Client: The target is a universal stress protein from Nitrospirota.

Target sequence: MRRDYRRVMVVINGSMDVLKHGAKMAKEDNCRVTALKVLPEYEGDLSLVGVSNIEEALNSGREKVEQEIRDFAKHENVSIRTRIEYGDITEKIIEAVEDEETDLVIMGVKKQSIIDKILGDRTLDKVFSLVPCPLMVVRV

Starting nanobody: QVQLVESGGGLVQAGGSLRLSCAASGSFRIIYDMGWYRQAPGKQRELVAAIDPFDDTTYADSVKGRFTLSRDNAKNTVYLQMNSLKPEDTAVYYCNVNLFGDYWGQGTQVTVSS

Computed backbone of the complex, before any changes:
């Protein structure tokens, strides 16, 4: 890696394999790594009722992601911060980058499938055009 | 959208050297996989060399030790230094970027005469 990145954000969309790249940087470059997962926001904001299993599903999904990240970090013997957001993935990536003063964003794309990219080509284009730091696109 | 401009091909005698360049249009702030493939007449396109976002390189066995791939992220350009060229290296060489799908250059002819 040719730059001294200090605050790296790894965007998780689907597979946890993208975290391997953040872990590598945490070990080799001694940088702070934050794993960002953006979950759908349901207007179940009101979902209290009749939709109590929606609220349970949201909490279960968040807890599952948090646990997966913790397990991965423990397995790799690295420190990874967890940030979970709800809403539009592009907007939340931009917001998180600004909040954390991120100086590198890592996003994954699958080797054989465009559909399994982080929400497709438009998401990558938007993130690149709107965040002030480099964007690393890795194959997972 | 990415456009690839290849250069550096040509005719060279066996044992000679060439340096291929591939400049990717678009953002210099995106770091992605880049590489070179080649295709000889009647053969399938094969990987020659690739460099990942962490600057880790992979080479085909047939070129290992003779070819060196490097990247200049500031110029969004990869270079393939080809040394000790052999007639079997004769092919059209294609630059590849995998970002929003596979992007390919137009190809540059490398011809190695005996």
């Amino acid at each position: 890696m040719r730059r001294d990145y200090r605050r790296v954000m790894v965007v998780i969309n689907g597979s946890m394999d993208v975290l391997k790249h953040g872990a590598k940087m945490a070990k080799e470059d001694n940088c702070r790594v934050t794993a960002l997962k953006v979950l759908p926001e349901y207007e179940g904001d009101l979902s209290l009722v009749g939709v109590s299993n929606i609220e349970e599903a949201l909490n279960s999904g968040r807890e599952k992601v948090e646990q997966e990240i913790r397990d991965f970090a423990k397995h790799e013997n690295v420190s990874i911060r967890t940030r979970i957001e709800y809403g539009d993935i592009t907007e939340k990536i931009i917001e998180a980058v600004e909040d954390e003063e991120t100086d590198l964003v890592i996003m994954g794309v699958k080797k054989q499938s465009i559909i399994d990219k982080i929400l497709g080509d438009r998401t990558l284009d938007k993130v690149f055009s709107l965040v002030p730091c480099p964007l690393m696109v890795v194959r997972v | 959208q990415v456009q690839l401009v290849e250069s550096g091909g040509g005719l060279v005698q066996a044992g000679g050297s060439l340096r291929l360049s591939c400049a990717a249009s678009g953002s210099f702030r995106i770091i992605y996989d880049m590489g070179w493939y080649r295709q000889a007449p009647g053969k399938q396109r094969e990987l020659v060399a690739a460099i990942d976002p962490f600057d880790d390189t992979t080479y085909a066995d047939s070129v290992k030790g003779r070819f060196t791939l490097s990247r200049d992220n500031a110029k969004n350009t990869v270079y393939l230094q080809m040394n000790s060229l052999k007639p079997e290296d004769t092919a059209v060489y294609y630059c590849n970027v995998n970002l929003f799908g596979d992007y390919w250059g137009q190809g540059t002819q490398v011809t190695v005469s005996s």

Consultant: All structures and binding effects here are predictions from modelled interfaces, not measurements.

Client: With each chain numbered sequentially, the first trial makes the binder swaps R29→Y and N98→D. R29, in CDR1, lies against target F128, hydrogen-bonds to the backbone of F128, V131 and C133, and pairs backbones with L135. N98, in CDR3, hydrogen-bonds to target R139. What happens?

Consultant: The result is a poorer predicted binder, with no reliable pose. Losing arginine's hydrogen bonds may matter, but either swap could be responsible.

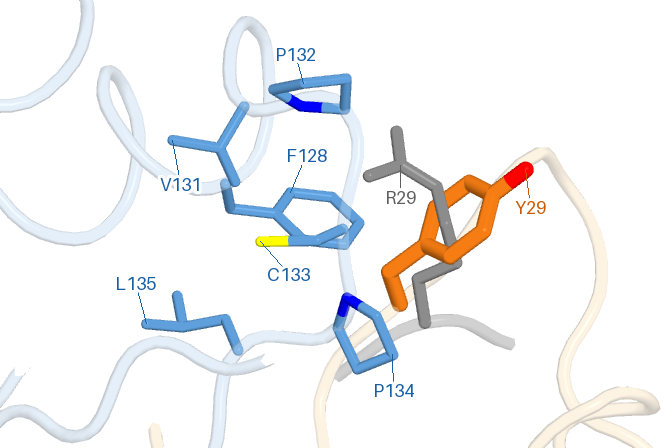
R29→Y, with the old side chain gray, the new one orange, and target residues including F128, V131 and C133 blue. Only one of the repeated predictions is pictured each time, with dashes for its possible hydrogen bonds; the text counts only contacts that most of the models share.

Client: What about R29→W, replacing that same arginine beside target F128, with D102→E at a CDR3 position that has no lasting contact?

Consultant: This is expected to be a weaker binder than the starting design. Its placement is uncertain, though tryptophan seems unlikely to reproduce arginine's bonds to the target backbone.

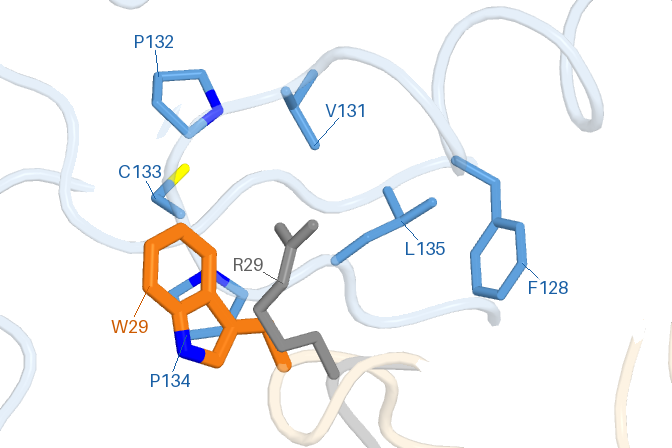
R29→W beside target F128, V131, P132 and C133.

Client: Next come I30→V and F100→R. In CDR1, I30 rests on target F128; in CDR3, F100 meets target D121 and L124.

Consultant: The pair is predicted to be deleterious. No dependable pose emerges to explain it. Valine may reach F128 less well, and any attraction between arginine and D121 is apparently insufficient.

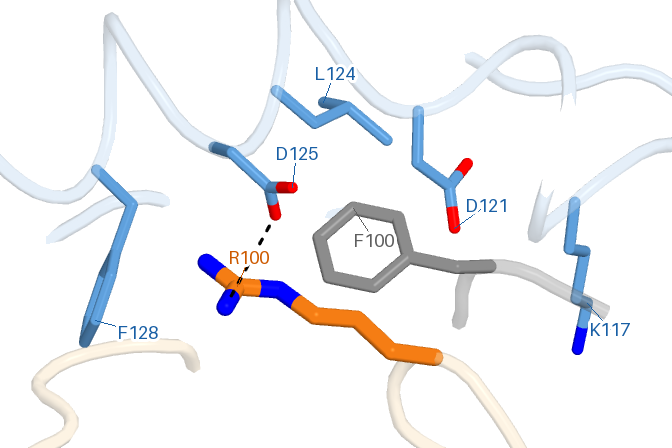
F100→R near target D121, L124 and D125.

Client: And F54→I alone? This CDR2 ring sits among target H21 and M25 on a helix and M136 and V138 on a strand.

Consultant: It gives a poorer predicted binder, so the starting design remains the running best. The new contacts are unresolved. Isoleucine is also hydrophobic, which suggests that spanning helix and strand takes the ring's size or flat shape.

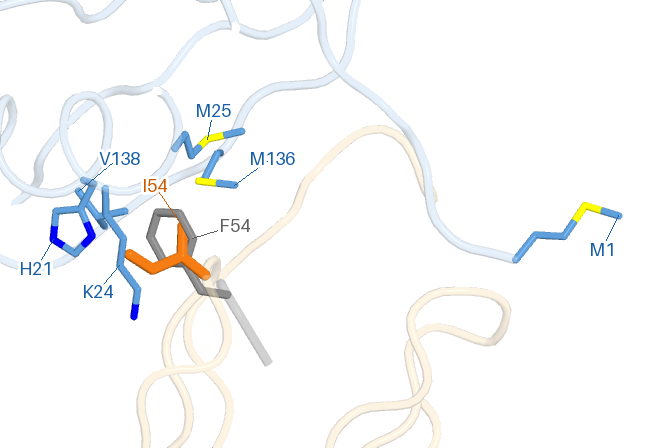
F54→I among target H21, M25, M136 and V138.

Client: How does F28→N fare? F28 is in CDR1 and makes no consistent contact with the target.

Consultant: That swap is predicted to be beneficial and enters the running best. N28 has no regular partner on the target either, so contacts don't explain the gain. A polar residue may simply suit this part of the loop.

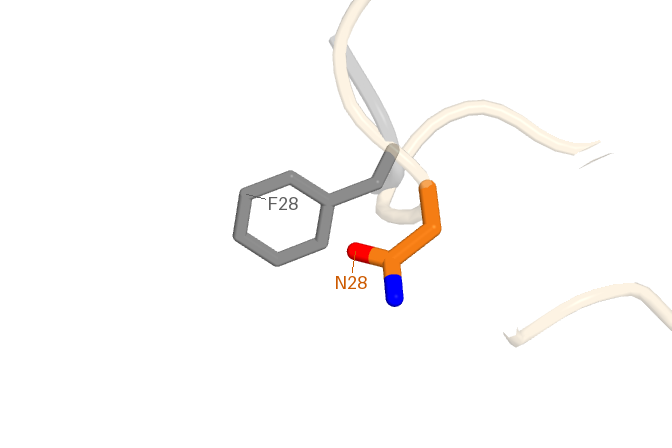
F28→N, with no target residue close enough to draw.

Client: Then N98→F, where the asparagine hydrogen-bonds to target R139?

Consultant: This is a better predicted binder and becomes the running best. F98 lies against target V109, K111 and R139. Lysine and arginine have long carbon stems beneath their charges, and covering these along with the valine probably outweighs the lost hydrogen bonding.

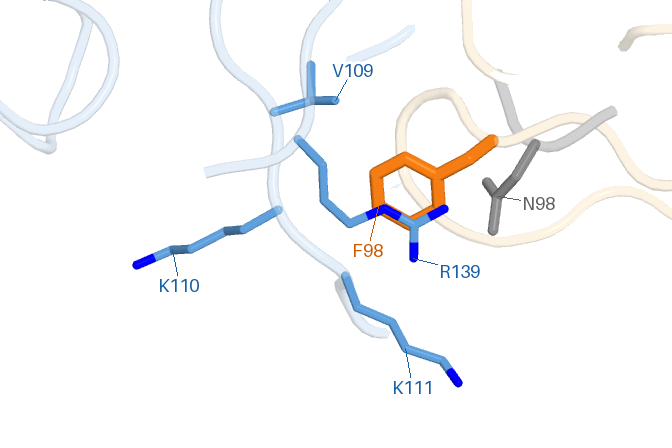
N98→F beside target V109, K110, K111 and R139.

Client: Now R29→L comes with P53→L. R29 bonds to the target backbone around V131, and P53, in CDR2, touches target M136 and V138.

Consultant: The design is expected to be a much weaker binder. It finds no trustworthy pose. Leucine's side chain cannot hydrogen-bond, and removing proline may loosen CDR2, but the effects can't be separated.

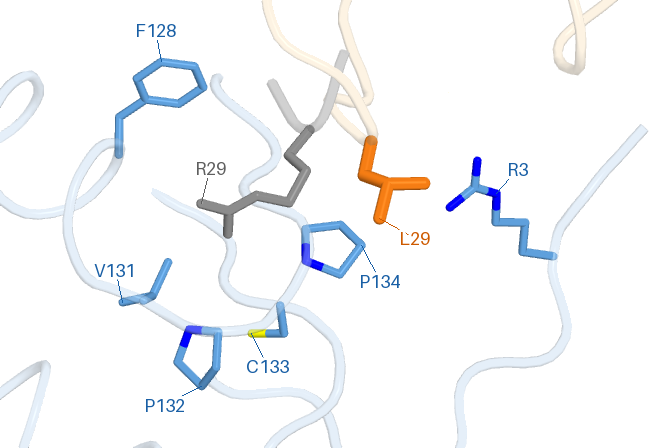
R29→L near target F128, V131, P132 and C133.

Client: What does R29→F do by itself, given arginine's contact with target F128 and the nearby backbone?

Consultant: It is predicted to be strongly deleterious, and the pose is again uncertain. This trial isolates position 29. A ring could in principle rest on F128, so the likely loss is arginine's hydrogen bonding to backbone carbonyls where the target's helix gives way to a loop.

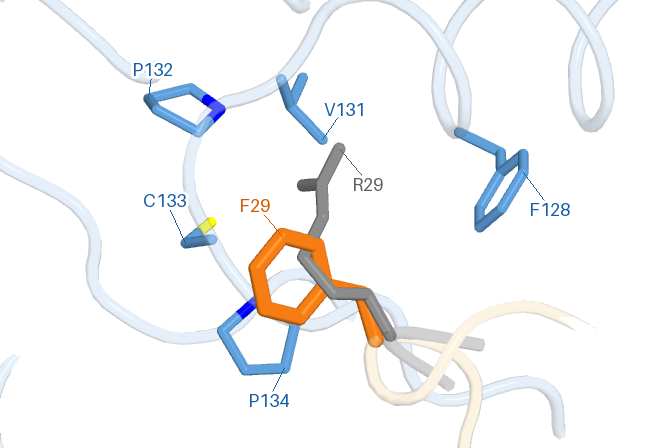
R29→F beside target F128 and V131 through P134.

Client: And F100→G? In the running best, F100 contacts target V109, K117, G120, D121 and L124.

Consultant: The swap is predicted to be neutral and isn't kept. G100 only grazes target V109 and K117, while binder I30 gains contact with target V137. Despite its broad footprint, the ring seems to offer little net benefit.

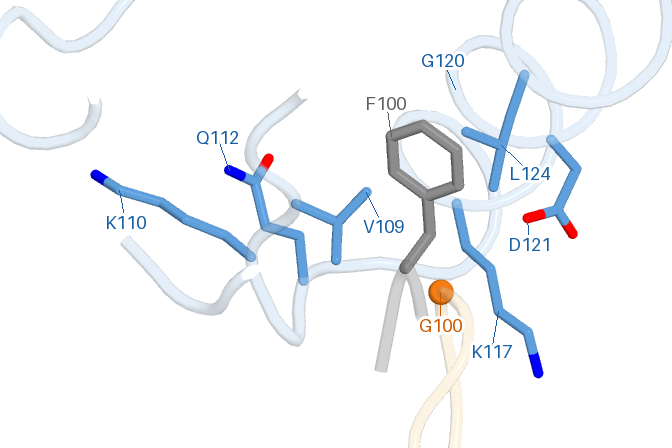
F100→G near target V109, K117, D121 and L124.

Client: How about I30→R with D102→E? I30 sits against target F128, and D102 now just brushes target K111 and R139.

Consultant: That yields a far poorer predicted binder, with no pose firm enough to read contacts from. A charge placed among hydrophobic target residues such as F128 and L135 is the likelier cause, although the milder D102→E can't be cleared.

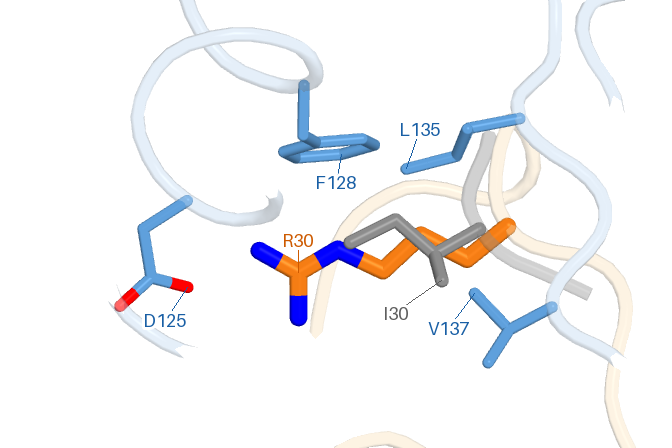
I30→R near target D125, F128, L135 and V137.

Client: Suppose F100→G, which removes the ring lying against target K117, D121 and L124, comes with I30→L, where the isoleucine leans on target F128.

Consultant: Together they make a better predicted binder, and both are carried forward. L30 reaches target L135 as well as F128. G100 skims target V109, K110, Q112 and K117, and binder P53 loses contact with target V138. Since F100→G alone is predicted to be neutral, leucine's fit probably supplies the gain, though it may depend on the glycine.

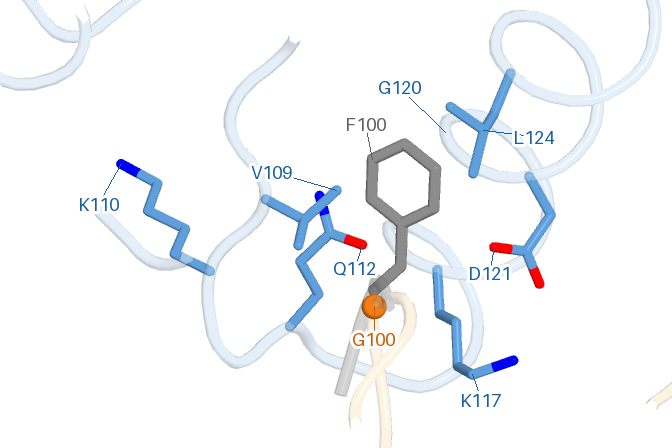
F100→G near target V109, K110, Q112 and K117.

Client: The next trial pairs L30→G with F98→V. L30 covers target F128 and L135, and F98 now lies along target V109, K110 and R139.

Consultant: A much weaker binder is expected. G30 hardly reaches F128 and L135, and V98 keeps only R139. The nanobody also shifts, so that binder R29 no longer rests on target F128 or bonds to the backbone of F128 and C133. Neither swap can be singled out, but shrinking both side chains seems to remove support that holds the arginine in place.

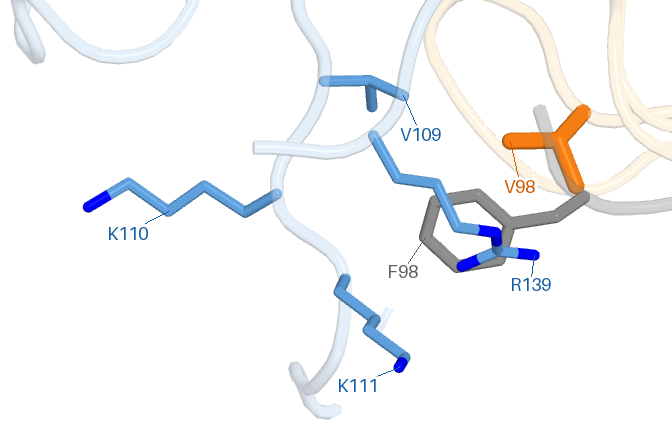
F98→V beside target V109, K110, K111 and R139.

Client: What of F98→N together with G100→Y? F98 has those contacts with target V109, K110 and R139, while G100 only skirts the target around Q112 and K117.

Consultant: The combination is predicted to be deleterious. N98 touches only target R139. Y100 meets target D121, L124 and D125 and hydrogen-bonds to D125, but binder Y103 loses a hydrogen bond to target K117. A ring at position 100 apparently cannot stand in for one at 98, even when it brings new contacts.

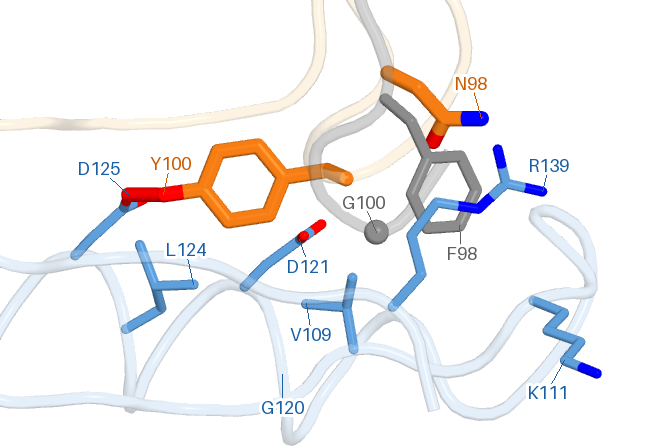
G100→Y and F98→N near target V109, D121, L124, D125 and R139.

Client: And F98→W with G101→L? F98 is still against target V109, K110 and R139, and G101, also in CDR3, makes only faint contact with target K117.

Consultant: This design is expected to be a stronger binder, and both swaps join the running best. W98 spans target V109, K110, K111 and R139, while L101 settles against target Q112, S113 and K117. Binder N73, in the framework, also picks up target R3. Both larger side chains probably help cover this lysine-rich stretch, though their separate contributions are unknown.

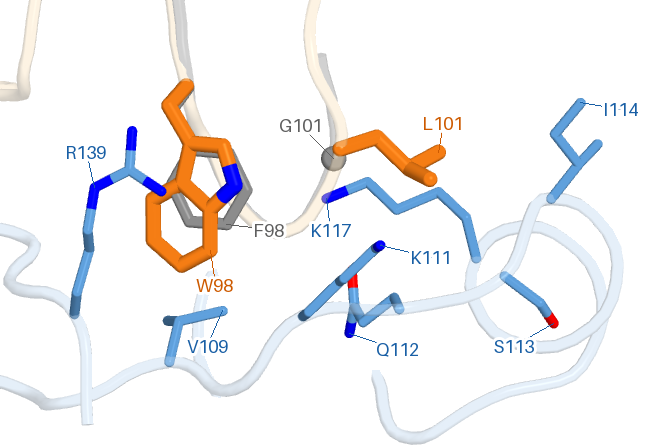
F98→W and G101→L among target V109, K111, Q112, S113, K117 and R139.

Client: Back in CDR2, how do P53→L and D56→E do? P53 touches target M136, and D56 forms a salt bridge with target K24.

Consultant: They give a much poorer predicted binder, whose placement can't be established. Glutamate keeps the negative charge but carries it farther out, and leucine is bulkier and more flexible than proline. Either change could disturb the way this loop sits.

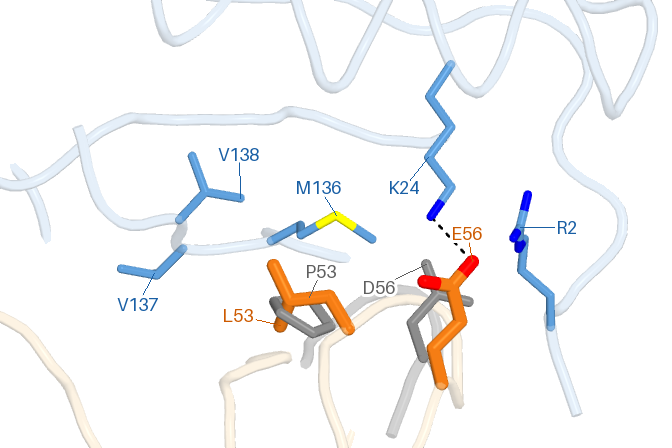
P53→L and D56→E near target K24, M136 and V138.

Client: What about P53→M alone, replacing that proline against target M136?

Consultant: The swap is predicted to be highly deleterious. M53 reaches both target M136 and V138, but its neighbour, binder F54, loses contact with target I106 and V138. The compact, rigid proline probably helps seat the F54 ring, and a longer side chain may crowd it out. That would also fit both trials containing P53→L.

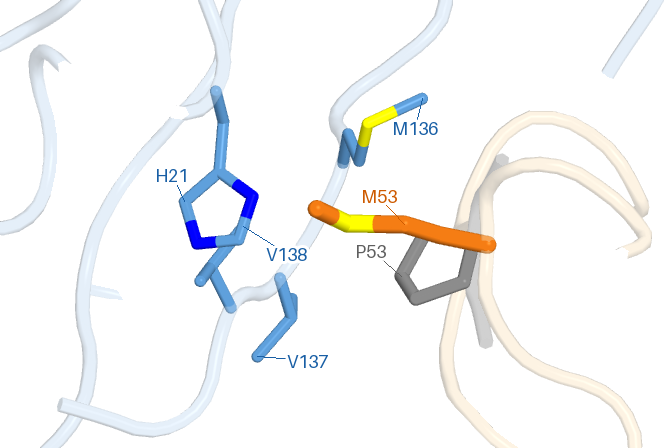
P53→M beside target H21, M136, V137 and V138.

Client: And L30→W, where the leucine lies on target F128 and L135?

Consultant: It is a poorer predicted binder, so leucine stays. W30 adds target L124 and V137 to those contacts, and binder I31 gains target P134. Farther away, however, binder F54 loses target I106 and binder W98 loses target K111. The bulky ring may win its local contacts by unsettling the other loops.

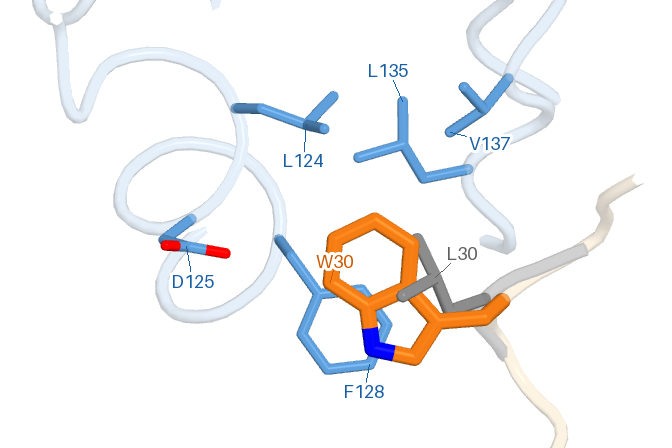
L30→W among target L124, F128, L135 and V137.

Client: Which design comes out best overall?

Consultant: The one carrying F28→N, I30→L, N98→W, F100→G and G101→L relative to the start. It is a far better predicted binder than the starting nanobody, and its interface is modelled with confidence.

Final nanobody: QVQLVESGGGLVQAGGSLRLSCAASGSNRLIYDMGWYRQAPGKQRELVAAIDPFDDTTYADSVKGRFTLSRDNAKNTVYLQMNSLKPEDTAVYYCNVWLGLDYWGQGTQVTVSS

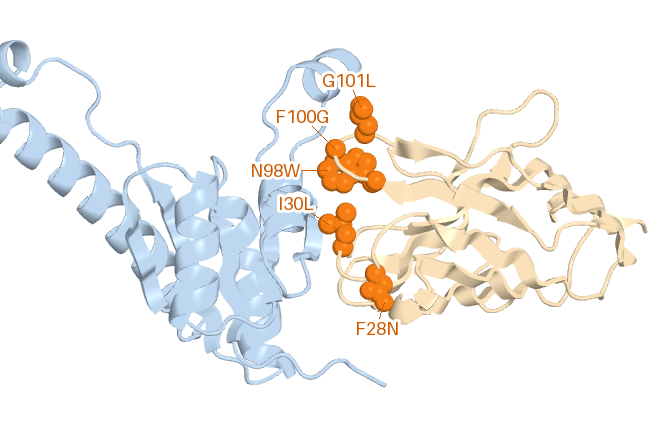
The whole final complex, with the target pale blue, the binder pale orange, and side chains that differ from the start as orange spheres.

Client: So what does this target want from a binder?

Consultant: The predictions favor a CDR1 that runs along the target's strand, with binder R29 and I31 pairing backbones with target L135, and I31 also with V137. They favor arginine at 29, where it hydrogen-bonds to the backbone of target F128, V131 and C133. Position 30 does best with a medium-sized hydrophobic side chain, leucine, against target F128 and L135. At 28, asparagine is preferred to phenylalanine, although neither has a consistent contact.

In CDR2, they favor proline at 53 and phenylalanine at 54, whose ring bridges target H21, K24 and M25 on the helix and I106, M136 and V138 on the strands. The best design also retains salt bridges from binder D56 to target K24 and from binder D33, in CDR1, to target R139, though no trial isolates either.

In CDR3, they favor a large aromatic side chain at 98, lying across target V109, K110, K111 and R139. In the best design it is accompanied by leucine at 101, against target Q112, S113 and K117. Position 100 needs no side chain, and glycine there pairs backbones with target Q112.

The predictions argue against replacing binder R29, P53 or F54, and against tryptophan at 30. Less directly, since those swaps come in pairs, they discourage small or charged residues at 30 and small ones at 98. Extra contact at one position is worth little in these models if it pulls F54 or W98 away from the target.